Reading a Basic Surface: A Nanobody against a DUF1294 Domain Protein

A protein surface crowded with lysine and arginine sets a particular problem of recognition. Its positive charge invites acidic partners, but long, flexible basic side chains are hard to pack against, and they offer little greasy surface to bury. A binder must place its negative charges where they meet the basic groups, keep them away from the few acids nearby, and still fit closely enough to exclude water. The target here is a DUF1294 domain-containing protein from unclassified Thioalkalivibrio, and the binder is a nanobody, a single antibody domain that makes contact mainly through three variable loops, CDR1, CDR2 and CDR3. All structures and outcomes below are computed, not measured, so whether any of these designs binds is unknown.

Target sequence: MDGSIELIAMWVLAANLASIGLYAWDKGLARERARGKSLSRIPEQMLLTVDFAGGFPGGFWAQRRFRHKTRKGTFQAKWMMVATASTVAWGVLLYGFVAA
Starting binder sequence: QVQLVESGGGLVQAGGSLRLSCAASESIDSFEAIGWFRQAPGPEREFVATINVDDDTLYYRNSVKGRFTISRDNAKNTVYLQMNNMKPEDTAVYYCAAQRGNPGPSITSFDYWGQGTQVTVSS

The two are predicted to dock like this:
Amino acid sequence: MDGSIELIAMWVLAANLASIGLYAWDKGLARERARGKSLSRIPEQMLLTVDFAGGFPGGFWAQRRFRHKTRKGTFQAKWMMVATASTVAWGVLLYGFVAA
Amino acid sequence: QVQLVESGGGLVQAGGSLRLSCAASESIDSFEAIGWFRQAPGPEREFVATINVDDDTLYYRNSVKGRFTISRDNAKNTVYLQMNNMKPEDTAVYYCAAQRGNPGPSITSFDYWGQGTQVTVSS
Repeated sequence: MDGSIELIAMWVLAANLASIGLYAWDKGLARERARGKSLSRIPEQMLLTVDFAGGFPGGFWAQRRFRHKTRKGTFQAKWMMVATASTVAWGVLLYGFVAA
Repeated sequence: QVQLVESGGGLVQAGGSLRLSCAASESIDSFEAIGWFRQAPGPEREFVATINVDDDTLYYRNSVKGRFTISRDNAKNTVYLQMNNMKPEDTAVYYCAAQRGNPGPSITSFDYWGQGTQVTVSS
């Protein structure tokens, strides 16, 4: 496997693991805030950014596994747009590699 | 503008029951958490019961477990607190409170608060 494919694979793996970790961490923060604790949450923009970078499959899995953000319609709409845009961006990028 | 309006407060004898209602101006599902806090004369405001909206997990203060039950009716945008076997130490102003979204670096626990309803338990 050439070095470009290995770098892409490592990036995608890292993005998915980062997305899963961020959703898990934010779920714990959300539970503590529900109990009245004063603490910061992971910004929704950070979750969406990592999912756009290639982590959205892990983000989807984490949302279901941890039952987090699944009922928030505004987030789900943004997430679906991000996942679609990410798919298109990766498709263009990978086509450029093949055509070169 | 989120509005939370409490009702159902009043005077009750020790051992009695009272049901509080909190009407929200928006769907309960638009919040991350919603529930009840109380403030007795002198001491700080204390957590009573909340619902984590994402997974329907219910949280209770230890001193009210088994006596109080929190619930919601999404069709009416209303959250209820059923208070049974009430004790004089439950006397307080009860506040409905809600939090929305991921506030980022905010350190406040809940974002929106009602005006409160007085609950008094007599001996």

Numbers run sequentially along each chain. In the starting model the binder's Glu32, in CDR1, forms salt bridges with the target's Arg41, Lys69 and Lys72 but lies close to the target's Glu44, a like charge. In CDR2, the binder's Asp55 pairs with Lys27 and Arg31, and its Asp56 with Arg71. CDR3 lies along the target's Arg33 to Arg41 stretch. Each trial is compared with the running best, which at first is this starting design.

The first trial makes two substitutions in CDR3, S106Y and I107P. With both in place, the binder is predicted to bind the target about the same, and the starting design remains the running best. Residue 106 has only slight contact with the target, near Arg33 as serine and near Ser40 as tyrosine. At 107, isoleucine's backbone hydrogen bond to Ser38 gives way to proline packing on Leu39. One contact replaces another, which may be why little changes.

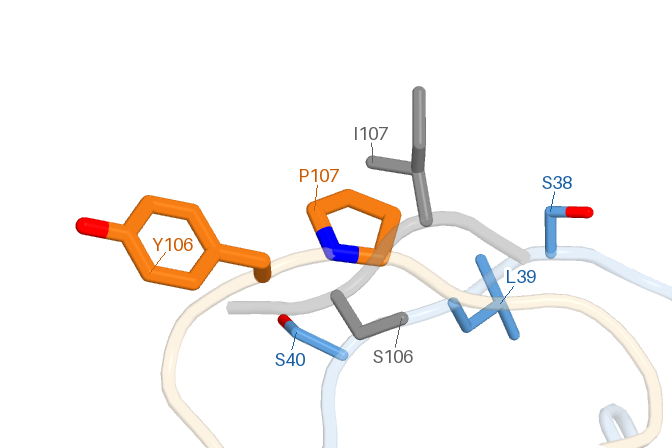
Close-up of I107P and S106Y, with the old side chains in gray, the new ones in orange and the target's Ser38, Leu39 and Ser40 in blue. Only one of the repeated predictions is pictured each time, with dashes for its possible hydrogen bonds; some don't hold up in repeat predictions, and the text doesn't count them.

The second trial pairs D54N in CDR2 with G104N in CDR3. Carrying them, the binder is predicted to be impaired in binding relative to the running best, which stays as it was. Asp54 starts with a side-chain hydrogen bond to the backbone of the target's Lys69, and Gly104 lies near Ser40. The variant has no reliably modelled pose. Asparagine removes a negative charge from a basic neighborhood, a plausible cost, but the trial cannot separate it from the change at 104.

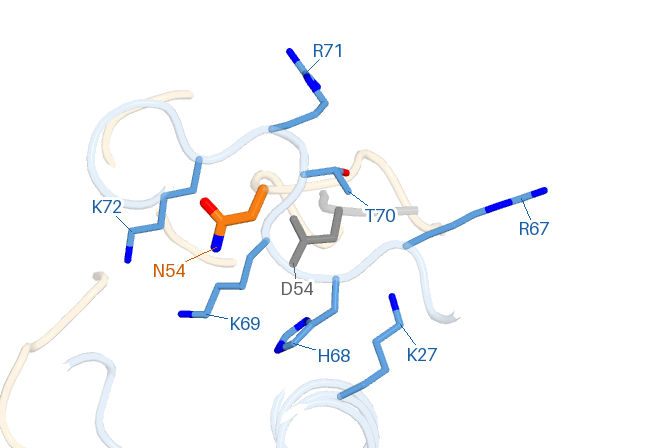
Close-up of D54N, with the target's Lys27, Arg67, His68, Lys69, Thr70, Arg71 and Lys72.

The third trial combines T57D in CDR2 with I107P in CDR3. Predicted call for the pair: better. Both are carried forward into a new running best. Thr57 has no steady contact with the target, whereas Asp57 forms salt bridges with Lys27 and Arg67. Pro107 again exchanges the backbone hydrogen bond to Ser38 for packing on Leu39. The pose also shifts, and Glu32 gains Arg33 as a partner while losing Lys69, Lys72 and its closeness to Glu44. The added negative charge probably helps, though I107P is not tested alone.

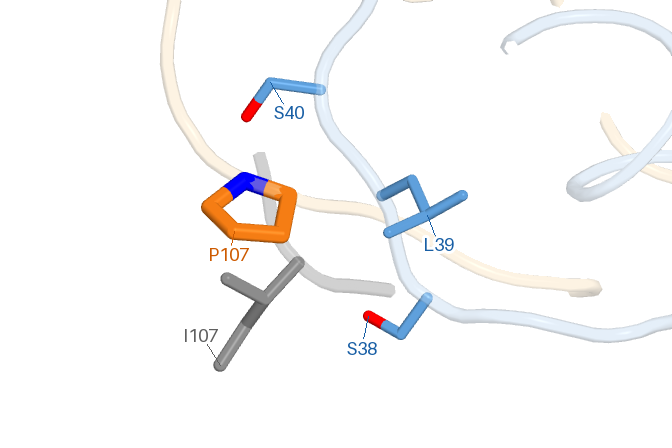
Close-up of I107P, with the target's Ser38, Leu39 and Ser40.

The fourth trial brings together E32S in CDR1 and Y59L in CDR2. With these substitutions, the binder is predicted to bind the target far worse, so the running best is kept. Glu32 makes salt bridges with the target's Arg33 and Arg41, and Tyr59 packs on Arg31, Ala34 and Arg35. No trustworthy pose is available for the variant. Serine cannot supply glutamate's charge, and leucine lacks tyrosine's aromatic ring; either loss could contribute.

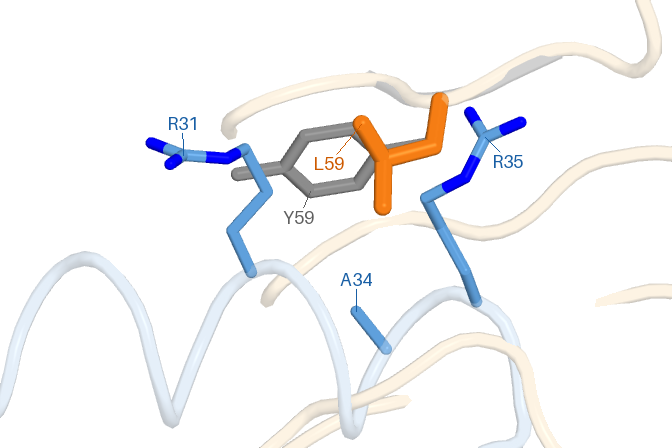
Close-up of Y59L, the variant laid onto the earlier design's pose, with the target's Arg31, Ala34 and Arg35.

The fifth trial makes T50R in CDR2 and P103Y in CDR3. Carrying both, the binder is predicted to be improved in binding relative to the running best, and both substitutions are kept. Arg50 still packs on the target's Ala34 but lacks threonine's hydrogen bond to that residue's backbone. Pro103 has no steady contact, whereas Tyr103 packs on Arg33, Gly36, Lys37 and Ser38. In the shifted pose, Asp29 packs on Lys72 and hydrogen-bonds to the backbone of Gly73 and Thr74, while Ala33, Phe37 and Phe47 lose packing. Tyrosine's large aromatic surface is a likely contributor, but the two changes are not separated.

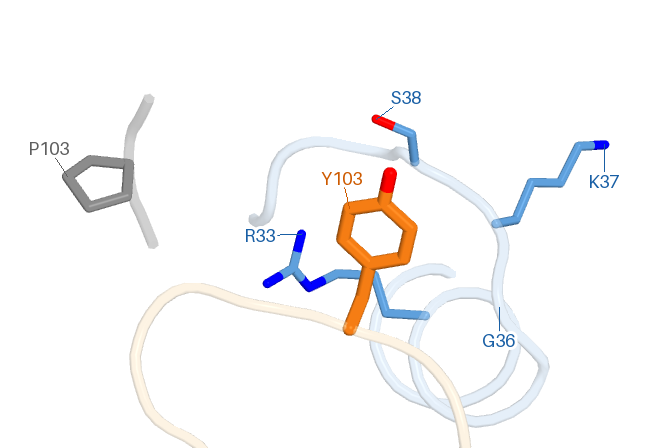
Close-up of P103Y, the old binder laid onto the new pose, with the target's Arg33, Gly36, Lys37 and Ser38.

The sixth trial joins D29L in CDR1 to P105L in CDR3. Predicted call: worse. The running best is unchanged. Asp29 packs on the target's Lys72 and Thr74 and hydrogen-bonds to Thr74 and to the backbone of Gly73 and Thr74; Leu29 keeps only faint contact there. Residue 105 is marginal in both forms. Leucine can provide neither the charge nor the hydrogen bonds of aspartate, which may account for the loss, although P105L could share in it.

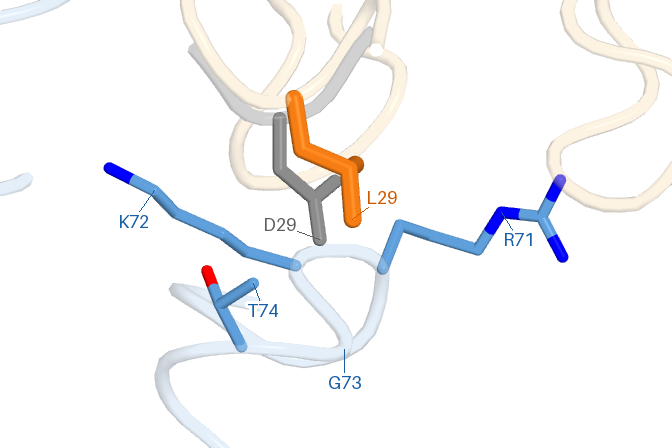
Close-up of D29L, with the target's Arg71, Lys72, Gly73 and Thr74.

The seventh trial pairs R50Y in CDR2 with G104E in CDR3. With the pair in place, the binder is predicted to bind the target far worse, and neither substitution is retained. Arg50 packs on the target's Ala34, while Gly104 shares a backbone-to-backbone hydrogen bond with Arg33. The variant's pose is too uncertain to interpret. Glutamate's charge should suit this basic surface, so its bulk in place of glycine may be the difficulty, but R50Y is equally open to suspicion.

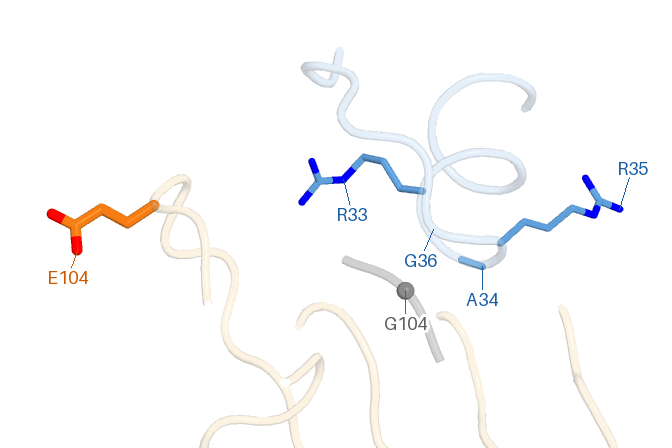
Close-up of G104E, the variant laid onto the earlier design's pose, with the target's Arg33, Ala34, Arg35 and Gly36.

The eighth trial tests D29L in CDR1 with D56G in CDR2. Carrying them, the binder is predicted to be severely impaired in binding relative to the running best, which stands. Asp29 has the Lys72, Gly73 and Thr74 contacts already described, and Asp56 packs on and forms a salt bridge with the target's Arg71. The new pose cannot be relied on. Two negative charges leave a basic surface together, a reasonable explanation that does not apportion the loss.

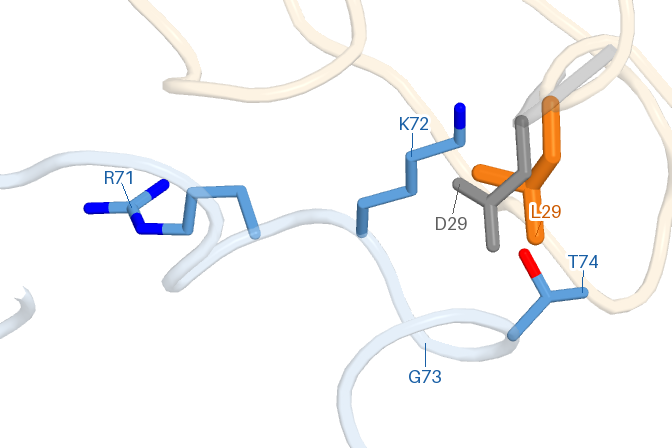
Close-up of D29L, with the target's Arg71, Lys72, Gly73 and Thr74.

The ninth trial is a single substitution in CDR3, T108S. Predicted call: no real difference. The running best keeps its threonine. Neither Thr108 nor Ser108 makes steady contact with the target here, and the two side chains are both small and polar, so a neutral result is unsurprising.

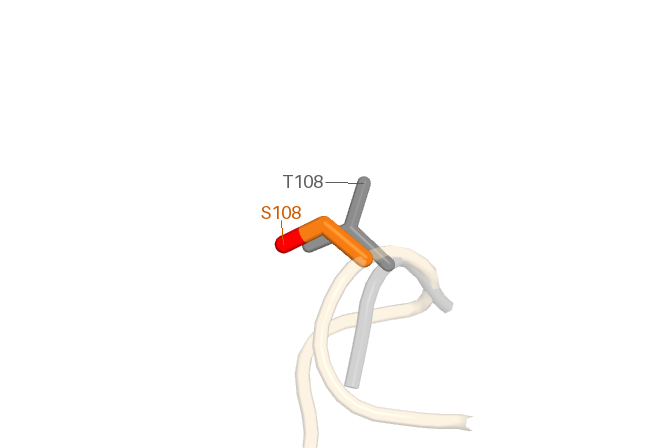
Close-up of T108S, where no target residue is close enough to be drawn.

The tenth trial makes two substitutions in CDR2, R50Y and Y59F. With them, the binder is predicted to bind the target far worse, and the running best is retained. Both Arg50 and Tyr59 pack on the target's Ala34 beforehand; afterward no pose is dependable. Y59F removes only a hydroxyl group, while R50Y exchanges a charged chain for an aromatic one. The contacts do not explain so large a drop or show which change causes it.

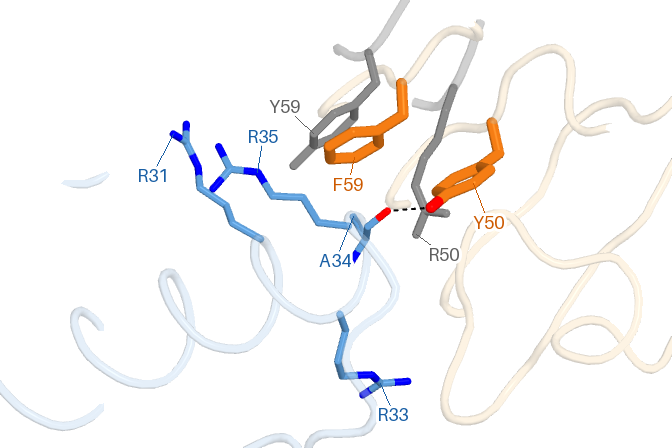
Close-up of R50Y and Y59F, with the target's Arg31, Arg33, Ala34 and Arg35.

The eleventh trial combines D29T in CDR1 with D57Y in CDR2. Carrying both, the binder is predicted to be greatly impaired in binding relative to the running best, so both aspartates remain. Asp29 holds its place beside Lys72, Gly73 and Thr74, and Asp57 forms salt bridges with the target's Lys27, Arg31 and Arg67. The variant yields no secure pose. The loss of two acidic side chains is again the simplest inference, with their shares unresolved.

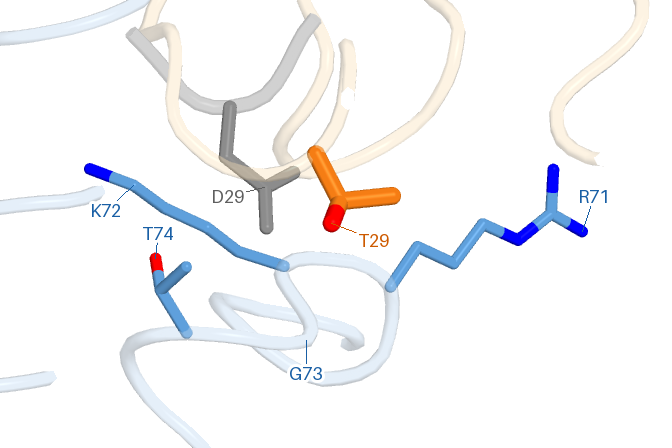
Close-up of D29T, with the target's Arg71, Lys72, Gly73 and Thr74.

The twelfth trial changes one CDR1 residue, E32Y. Predicted call: far worse. The running best keeps Glu32, whose salt bridges reach the target's Arg33 and Arg41. Tyr32 has no well-defined modelled position. Because nothing else changes, the predicted loss belongs to this substitution, and the missing negative charge between two arginines is its likely cause.

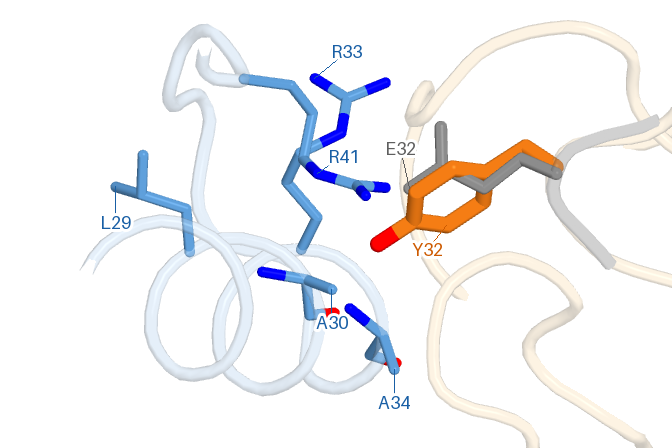
Close-up of E32Y, the variant laid onto the earlier design's pose, with the target's Leu29, Ala30, Arg33, Ala34 and Arg41.

The thirteenth trial is another single substitution, Q99P in CDR3. With it, the binder is predicted to bind the target better, and Pro99 joins the running best. Neither glutamine nor proline makes steady contact with the target. Elsewhere, Tyr103 gains packing on Arg41 but loses it on Gly36, Asp54 loses a salt bridge with Lys72, and Asn102 loses a backbone hydrogen bond to Arg33. These contacts do not explain the gain.

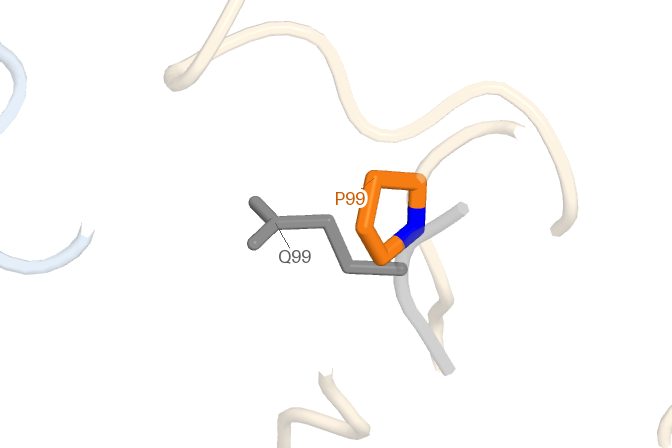
Close-up of Q99P, where no target residue is close enough to be drawn.

The fourteenth trial sets A33M in CDR1 beside D56G in CDR2. Carrying them, the binder is predicted to be strongly impaired in binding relative to the running best, which is left unaltered. Met33 packs on the target's Ala34, where Ala33 has no steady contact, and Arg50 gains a hydrogen bond to that residue's backbone. Asp56, however, packs on Arg71, and Gly56 hardly reaches it; Asp57 also loses its salt bridge with Arg31. Weakened charge pairing may outweigh the new packing.

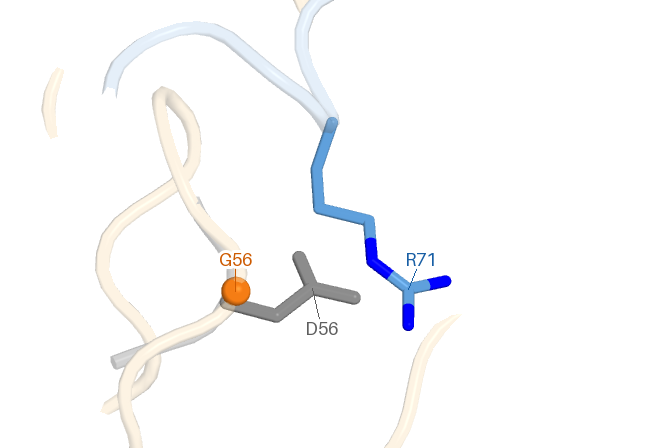
Close-up of D56G, with the target's Arg71.

The fifteenth trial makes T108S and S109G, neighbors in CDR3. Predicted call: no clear difference. The running best stays as it is. Thr108 now packs on the target's Gly36, and Ser108 does not; residue 109 lacks steady contact in either form. Asp55 gains packing on Arg67, while Asp29, Asp54 and Asp57 each lose a contact. The contacts alone would not predict such an even result.

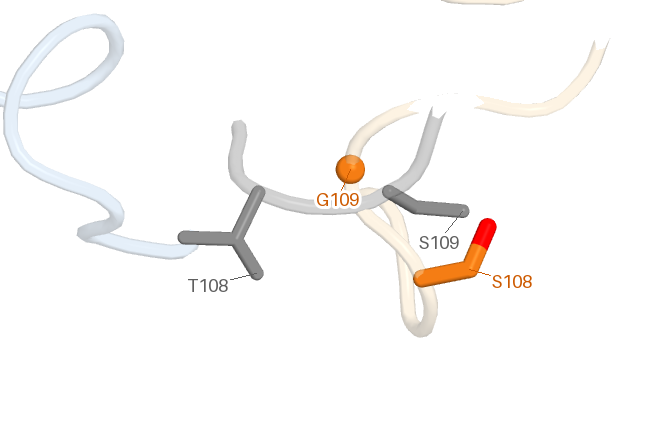
Close-up of T108S and S109G, the old binder laid onto the new pose, where no target residue is close enough to be drawn.

The sixteenth trial joins A33M in CDR1 to S106Y in CDR3. With both, the binder is predicted to bind the target far worse, and the running best is preserved. Met33 again packs on Ala34, and Tyr106 gains a backbone hydrogen bond to Arg33. Against this, Asp54 loses a backbone-to-backbone hydrogen bond with Lys72, and Asp57 its salt bridge with Arg31. The bulk of the new side chains may disturb the fit, but their effects are not separated.

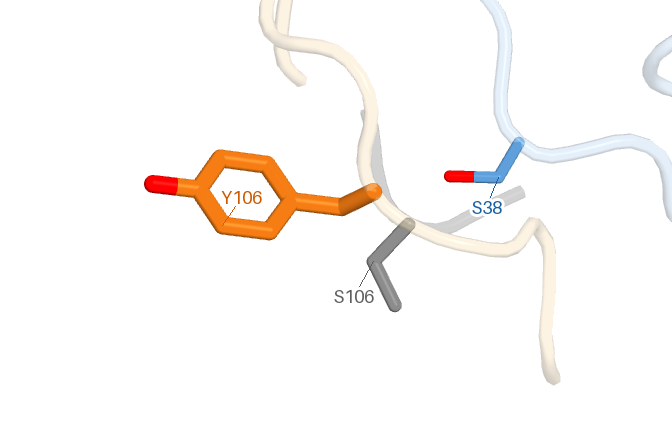
Close-up of S106Y, with the target's Ser38.

The seventeenth trial combines S106Y and T108S in CDR3. Carrying them, the binder is predicted to be markedly impaired in binding relative to the running best, which is not replaced. Ser106 only grazes Arg33 and Ser38, and Tyr106 makes no steady contact. Ser108 loses threonine's packing on Gly36, and Asp54 again loses its backbone link to Lys72. As T108S is neutral in two other trials, tyrosine's bulk at 106 is the likelier problem, though S106Y is also neutral in the first trial, in a different background.

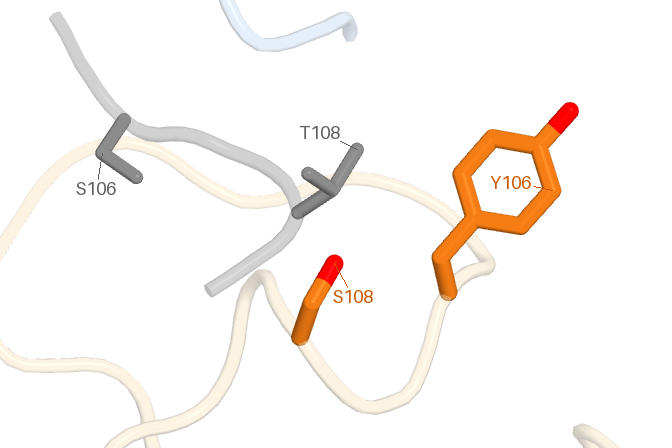
Close-up of S106Y and T108S, the old binder laid onto the new pose, where no target residue is close enough to be drawn.

The best design overall is therefore the one reached with Q99P. It differs from the start by T50R, T57D, Q99P, P103Y and I107P, and is predicted to bind far better than the start, with moderate confidence in its modelled interface.

Final binder sequence: QVQLVESGGGLVQAGGSLRLSCAASESIDSFEAIGWFRQAPGPEREFVARINVDDDDLYYRNSVKGRFTISRDNAKNTVYLQMNNMKPEDTAVYYCAAPRGNYGPSPTSFDYWGQGTQVTVSS

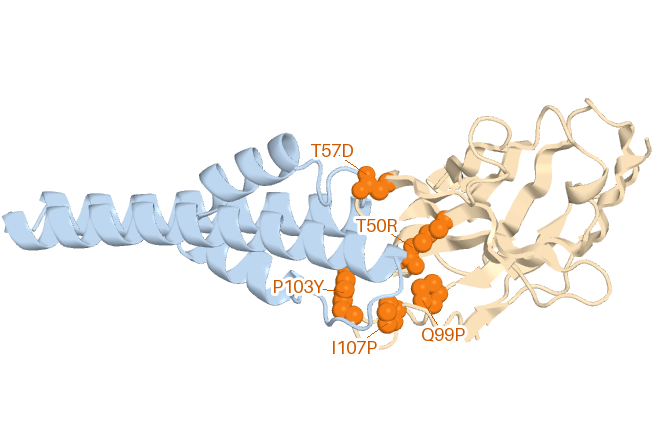
The whole final complex, with the target in pale blue, the binder in pale orange and the side chains that differ from the start as orange spheres.

What this target wants, so far as the predictions show, is well-placed negative charge supported by a close fit. The clearest requirement is Glu32 facing Arg33 and Arg41, since E32Y fails alone. Acids are also favored at 29, beside Lys72 to Thr74; at 54, near Arg41 and Lys69; at 56, against Arg71; and at 57, among Lys27, Arg31 and Arg67. The evidence for these four comes only from paired substitutions. Acids still need care in placement, because the target's own Asp26 and Glu44 lie near Asp54.

Around this charge, the predictions favor Tyr59 packing on Ala34, an aromatic Tyr103 against Arg41, and arginine rather than tyrosine at 50, all with the same doubt about pairing. Pro99 is favored on its own evidence, though its contacts do not say why. Pro107 is at least tolerated, and 108 accepts threonine or serine. It seems best to avoid losing the acids, enlarging Gly104 or Ala33, and placing tyrosine at 106 in the final background. New packing on Ala34 does not make up for a weakened charge network in these predictions.